The surface we are looking at belongs to a KaiB domain-containing protein from Actinomycetes. It is made mostly of loops, with some helix and a little strand, and it mixes hydrophobic side chains with charged ones. An 89-residue minibinder covers it with two helices.

The target sequence: MSAQRGRREGLWVSTPMTTYSFRLYVVGQTPRSASAASNLRGLCDTYLPGCHEIEVIDAATRPDLAEEERILATPTVIRVAPLPKFRVIGDLSDQGRVARFLGLPGVNAASPDGPER

The starting binder: NEEEEEEEEEEEEEESDDENKEKQIKILRRYIRIYKRLAKRAREYLKNYNDDEDDTLGIKKSELKFFLEEAREPKKNLRKLIKKIKKNQ

Here is the predicted structure of the unmutated complex.
Amino acid sequence: MSAQRGRREGLWVSTPMTTYSFRLYVVGQTPRSASAASNLRGLCDTYLPGCHEIEVIDAATRPDLAEEERILATPTVIRVAPLPKFRVIGDLSDQGRVARFLGLPGVNAASPDGPER
Amino acid sequence: NEEEEEEEEEEEEEESDDENKEKQIKILRRYIRIYKRLAKRAREYLKNYNDDEDDTLGIKKSELKFFLEEAREPKKNLRKLIKKIKKNQ
Repeated sequence: MSAQRGRREGLWVSTPMTTYSFRLYVVGQTPRSASAASNLRGLCDTYLPGCHEIEVIDAATRPDLAEEERILATPTVIRVAPLPKFRVIGDLSDQGRVARFLGLPGVNAASPDGPER
Repeated sequence: NEEEEEEEEEEEEEESDDENKEKQIKILRRYIRIYKRLAKRAREYLKNYNDDEDDTLGIKKSELKFFLEEAREPKKNLRKLIKKIKKNQ
């Protein structure tokens, strides 16, 4: 089990089904909300290809959901699954910081900070 | 008891001859209400903000302050929309 994902003939578990679920809270369609949605999608495509779900929630039409999470400002992303919950406020432009605060897998290994520095 | 900041909209009421205009105004008033609620909560949070703890929780002081400035825009936008509607009549 340790350090091996060896290809065995016969039955192979296709993928571990760890799906990360995010809610992005916004108010209306502002440039910062559009940027946050785009940045979140790009972040998830980088760190969680095929393993994420993103729901955009407008606090103006769903104030009950924004109250439940005690939203302080928009845009705000919340990782609602897996637990524990994490959140980041802002347009999510600092991808490295957002990935760390959302507890995404592989932040230290999958981070493209080597050649970009 | 009667310091209600949510009743001034009667001063801005005009006879609308376009349901699209009324729809846009209703949407903007909804945004103003939500921004007011969030801004109140953000200001209360800032009163006890702890740089060492809250910043590491993904709640940056600068982002809260930016949001508070942004929250002023919906009321300005509503006033601009109403003026445009009057000029097009």

Every structure and binding effect here is computed, and none has been measured. A script picks the substitutions, and we compare each variant with the parent, the best design up to that point.

## Variant 1

We begin with Y45I/D55R/L64V. Binder Tyr45 rests on target Leu72, Asp55 forms a salt bridge with target Arg97, and Leu64 grazes Leu72 and its surroundings.

Computed binding goes down sharply. Ile45 still reaches Leu72, but Arg55 and Val64 hold nothing, and a backbone hydrogen bond to target Ile89 disappears. Reversing a charge near Arg97 may contribute.

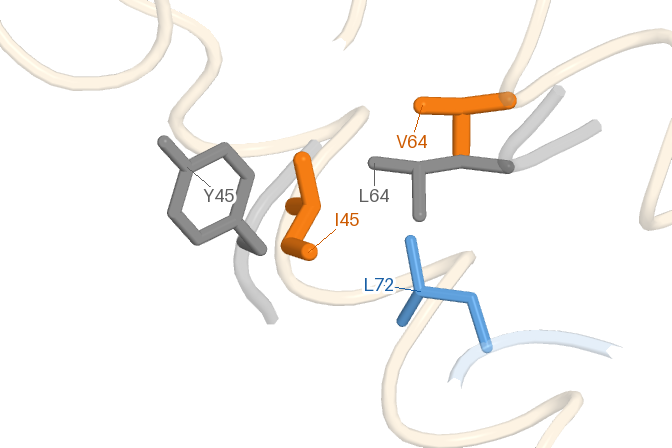
Y45I and L64V near target Leu72, with the parent overlaid on the new pose; old side chains are gray, new ones orange and target residues blue. The close-ups each come from a single predicted structure, whose polar contacts are dashed; the text counts only contacts that most of the models share.

## Variant 2

Next comes Y35W/L38Y/E70Q. Binder Tyr35 lies against target Val27, Leu38 against target Ile71, and Glu70 brushes target Arg32.

Computed binding goes far down, and no reliable pose emerges. Two larger rings may crowd the first helix's contact face.

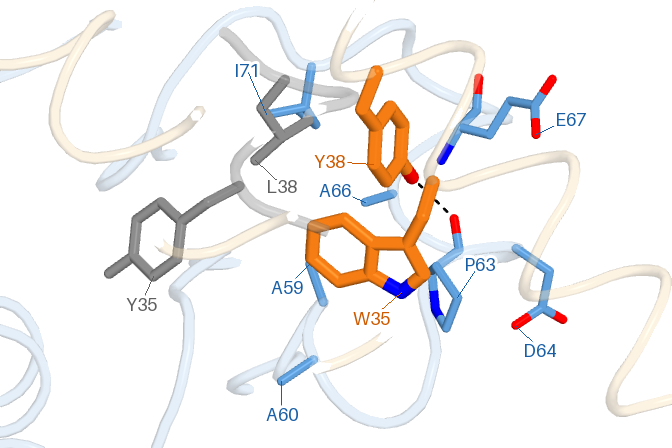
L38Y and Y35W near target Ala60, Glu67 and Ile71.

## Variant 3

Now take Y31M/K60F/P74E. Binder Tyr31 covers target Val27, Gly28 and Ala60. Lys60 sits beside the similarly charged target Arg97, and Pro74 has no lasting partner.

Computed binding goes up, making this the parent. Met31 keeps Val27 and Gly28, Phe60 meets target Phe101, and Glu74 pairs with target Arg32. Binder Glu63 also pairs with Arg97. Relieved repulsion, aromatic packing and new salt bridges could all help, and we cannot separate them.

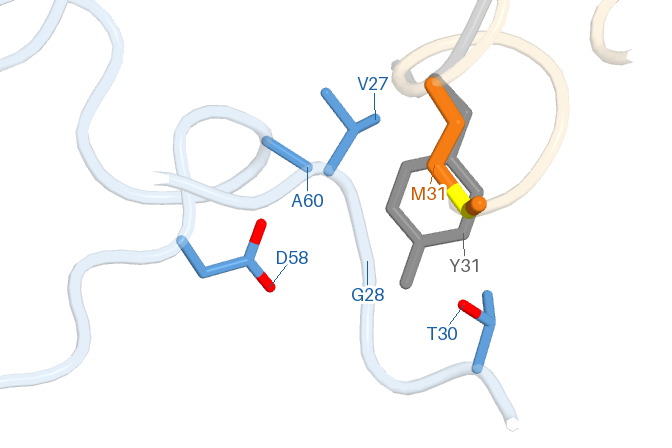
Y31M near target Val27, Gly28 and Ala60.

## Variant 4

In L57A/I59A/E63R, binder Leu57 starts against target Leu72 and Arg87, Ile59 against target Ile89, and Glu63 paired with target Arg97.

Computed binding holds level. Both alanines lose contact, and Arg63 faces Arg97's like charge. Compensation may come from binder Phe60 reaching Ile89 and Arg41 forming a salt bridge with target Glu67.

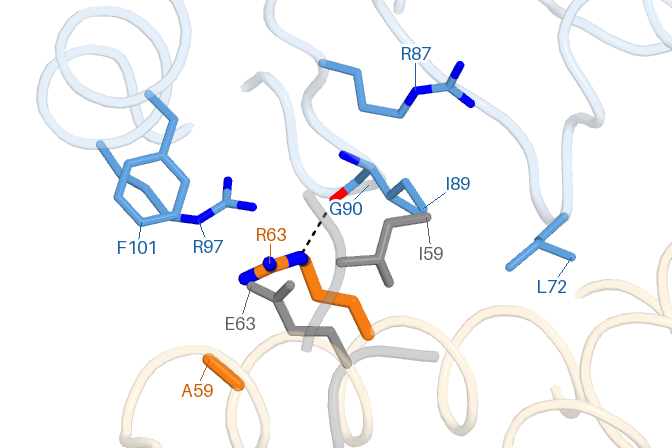
E63R and I59A near target Ile89, Arg97 and Phe101.

## Variant 5

Consider E11G/K23R/L57A. Of these binder residues, only Leu57 steadily touches the target, at Leu72 and Arg87.

There is little change in computed binding. Ala57 only skims the surface, while Gly11 and Arg23 stay clear. Leu57 again looks dispensable.

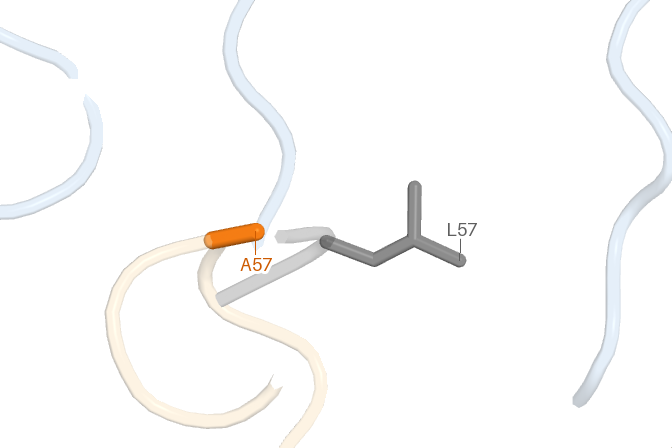
L57A, with the parent overlaid on the new pose and no target residue near enough to draw.

## Variant 6

With A42G/L57M/L64P, three binder neighbors of target Leu72 change: Ala42 touches it lightly, Leu57 and Leu64 more fully.

Down goes computed binding. Met57 preserves the leucine's contacts, but Pro64 loses its own, and binder Glu63 releases target Arg97. Glycine and proline both tend to destabilize helices, a plausible cause.

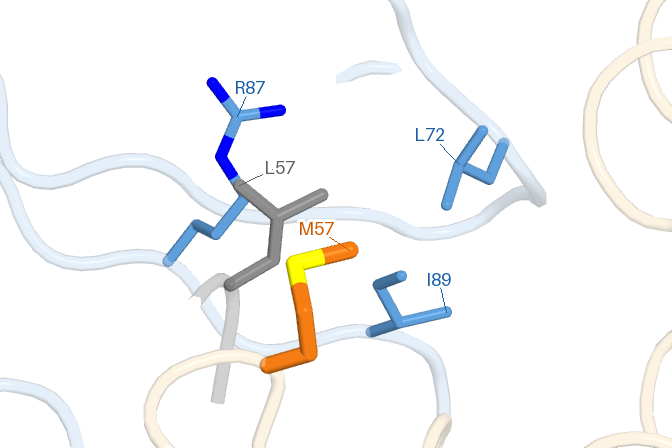
L57M near target Leu72, Arg87 and Ile89, with the parent overlaid on the new pose.

## Variant 7

Here is L38I/R41Q/E63H. Binder Leu38 contacts target Ile71 and Ala73. Arg41 lies along target Glu67 and Leu72 and hydrogen-bonds to Ile71's backbone, while Glu63 pairs with target Arg97.

Computed binding goes down steeply. The binder shifts, and none of the new side chains finds a stable partner. Losing contacts on both helices together may be too much.

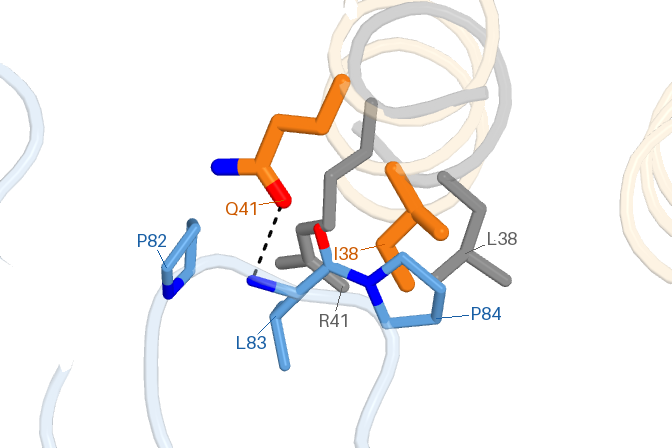
L38I and R41Q near target Pro82, Leu83 and Pro84, with the parent overlaid on the new pose.

## Variant 8

R41E/I59A/E63D changes binder Arg41, beside target Glu67 and Ile71, along with Ile59 on target Ile89 and Glu63 at target Arg97.

Computed binding goes down a long way, leaving no trustworthy pose. Glu41 would probably repel Glu67, and it cannot donate arginine's hydrogen bond.

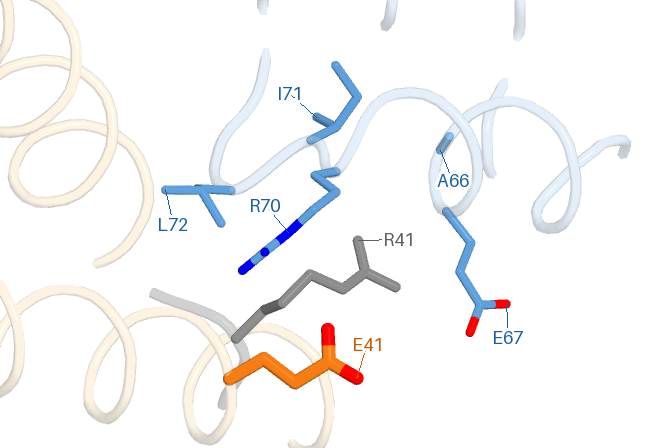
R41E near target Glu67, Ile71 and Leu72, with the variant overlaid on the parent's pose.

## Variant 9

Turn to R41Y/F60W/E63Q. Binder Arg41 bonds to target Ile71's backbone, Phe60 touches target Phe101, and Glu63 pairs with target Arg97.

Computed binding stays about the same. Tyr41 makes only faint contact, but binder Arg37 gains a salt bridge with target Glu67. Trp60 and Gln63 both reach target Ile89, and Gln63 hydrogen-bonds to target Asp91's backbone. These gains may offset the loss of Arg41.

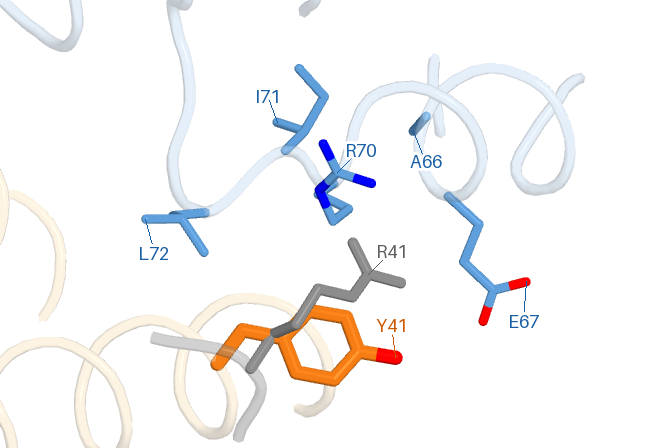
R41Y near target Glu67, Ile71 and Leu72.

## Variant 10

For R37D/R41Q/E70R, recall that binder Arg41 lies along target Glu67, Ile71 and Leu72. Arg37 grazes target Pro63, and Glu70 pairs with target Arg32.

We see computed binding go down heavily. The pose moves, and all three replacements lack steady contacts. Neither arginine remains to meet Glu67, and Arg70 may repel Arg32.

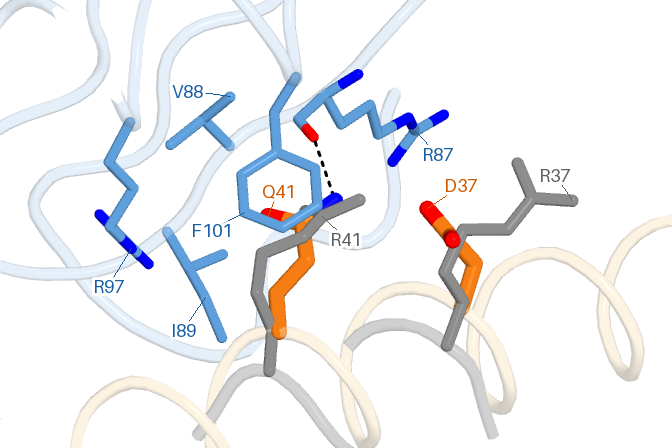
R41Q and R37D near target Arg87, Ile89 and Arg97, with the parent overlaid on the new pose.

## Variant 11

R41Q/F60W/E74V replaces binder Arg41 at target Ile71, Phe60 at target Phe101, and Glu74, a partner of target Arg32.

Computed binding goes down. Trp60 covers target Val88, Arg97 and Phe101, but Gln41 and Val74 make only glancing contact. Binder Leu38 also leaves Ile71. The added packing apparently cannot repay the lost polar bonds.

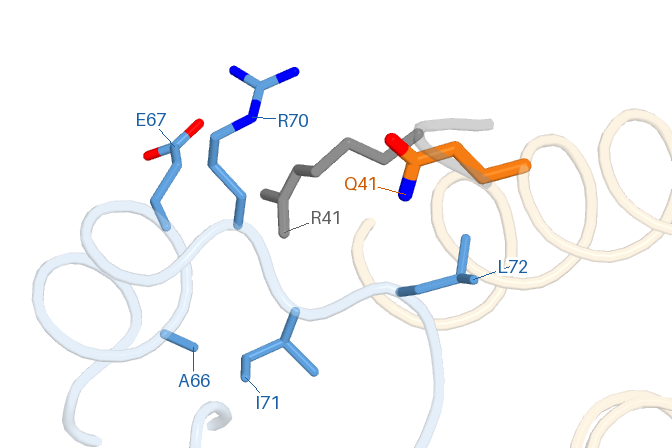
R41Q near target Glu67, Ile71 and Leu72.

## Variant 12

Now for I34A/L38A/F67Q. Binder Ile34 touches target Val27 and Ala59, Leu38 touches target Ile71 and Ala73, and Phe67 covers target Ala73, Ile89 and Gly90.

This time computed binding goes up, and we have a new parent. Ala34 keeps both partners and adds target Ala60, while Ala38 makes little contact. Gln67 retains Ala73 and Ile89 and hydrogen-bonds to target Arg32, which loses its salt bridges to binder Glu70 and Glu74. Binder Arg41 pairs with target Glu67, and Ala42 and Phe60 settle onto target Leu72. Smaller side chains may allow a closer fit, though no substitution is tested alone.

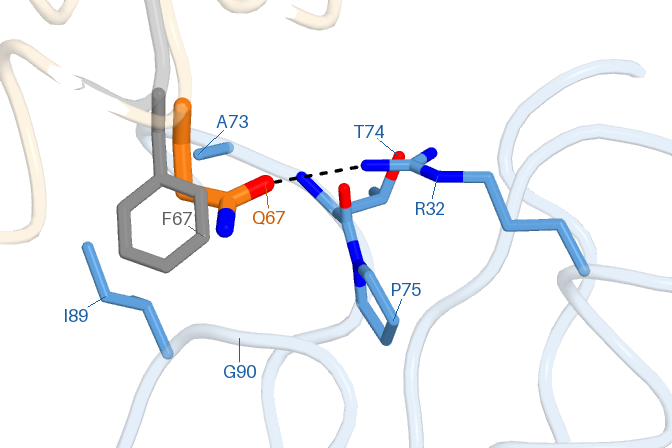
F67Q near target Arg32, Ala73 and Ile89.

## Variant 13

In R37A/A38L/T56E, binder Arg37 begins by skimming target Pro63, and Ala38 the target loop from Ile71 to Ala73. Thr56 has no steady contact.

Computed binding is essentially unchanged. Leu38 fills in against that loop, Ala37 and Glu56 stay clear, and binder Arg41 loses its salt bridge. Gain and loss may cancel.

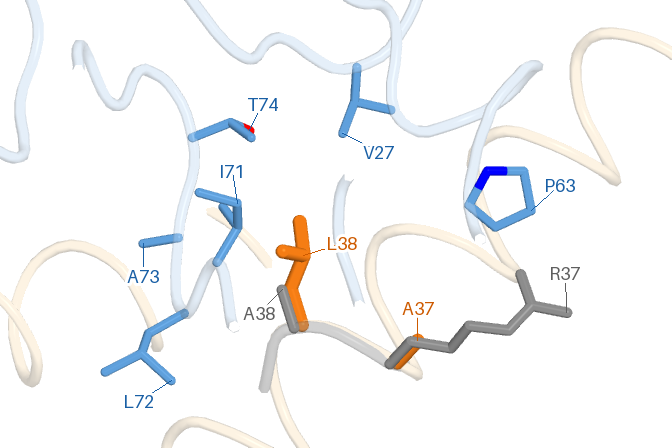
A38L and R37A near target Pro63, Ile71 and Leu72.

## Variant 14

A38L/K87A/N88M combines binder Ala38, lightly touching that same loop, with Lys87 and Asn88, which hold nothing on the target.

Again computed binding hardly moves. Leu38 contacts target Ile71 and Leu72, and the other two remain uninvolved. Position 38 seems to accept either alanine or leucine.

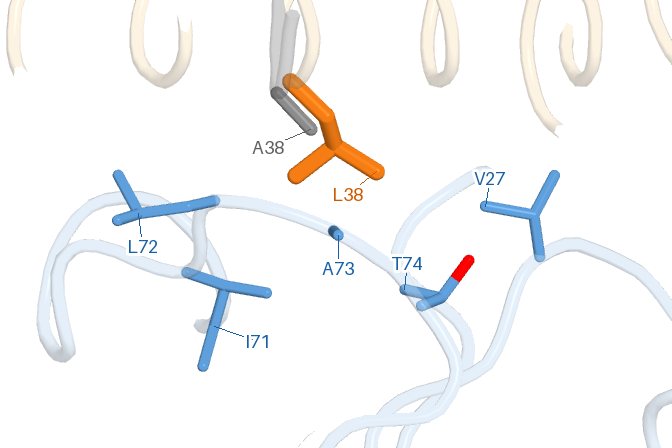
A38L near target Ile71, Leu72 and Ala73.

## Variant 15

Take A38L/E44N/E63R. Binder Ala38 brushes target Ile71, Glu44 has no regular partner, and Glu63 now rests on target Ile89.

Computed binding goes down drastically, with no dependable pose. Arg63 might be repelled by target Arg97, yet both E63R and A38L have appeared in neutral variants. The contacts leave this unexplained.

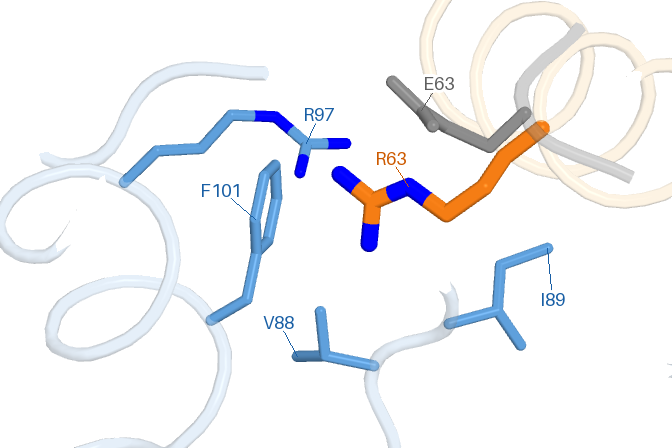
E63R near target Ile89, Arg97 and Phe101, with the variant overlaid on the parent's pose.

## Variant 16

In A38R/F60Y/Q67L, binder Ala38 starts near target Ile71, Phe60 on target Leu72 and Ile89, and Gln67 bonded to target Arg32.

Computed binding goes far down, and the pose is uncertain. Arg38 would put a long, charged side chain against a hydrophobic loop, and Leu67 cannot keep the hydrogen bond. Either could matter, as could Tyr60's hydroxyl.

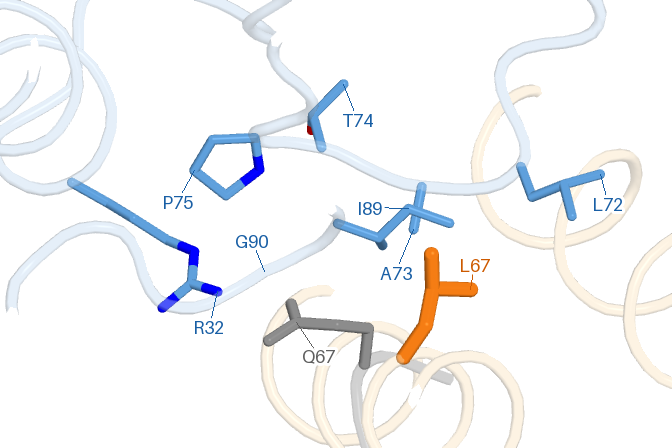
Q67L near target Arg32, Ala73 and Ile89.

## What the target wants

The best design is variant 12, which carries Y31M/I34A/L38A/K60F/F67Q/P74E. Its computed binding is up from the start, and its interface is confidently predicted.

Its sequence: NEEEEEEEEEEEEEESDDENKEKQIKILRRMIRAYKRAAKRAREYLKNYNDDEDDTLGIFKSELKFQLEEAREEKKNLRKLIKKIKKNQ

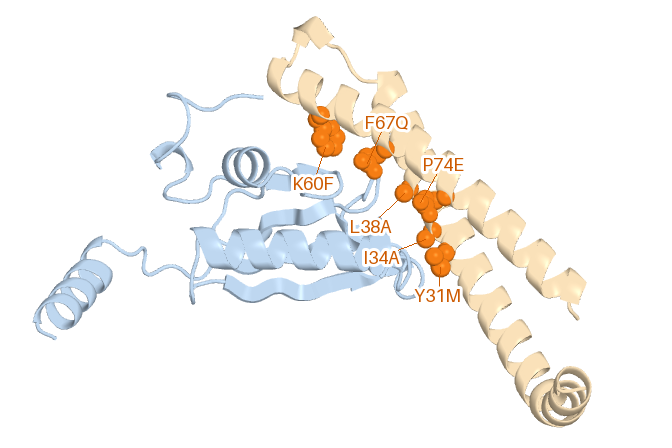
The final complex, with the target pale blue, the binder pale orange and side chains changed from the start as orange spheres.

Because substitutions come in groups, advice on single positions is tentative. The predictions favor hydrophobic cover for target Val27, from binder Met31, Ala34 and Tyr35, and for target Leu72, from binder Ala42, Tyr45, Phe60 and Leu64. Binder position 38 suits alanine or leucine, whereas variants with tyrosine, isoleucine or arginine there fare poorly.

Among polar contacts, they favor binder Arg41, which engages target Glu67 and the Ile71 backbone. Its one tolerated replacement comes with binder Arg37 pairing with Glu67. At binder position 67, glutamine offers both packing on target Ile89 and a hydrogen bond to target Arg32.

The predictions argue against glutamine or glutamate at binder position 41 and against helix breakers near target Leu72. They also suggest caution with positive charge facing target Arg32 or Arg97.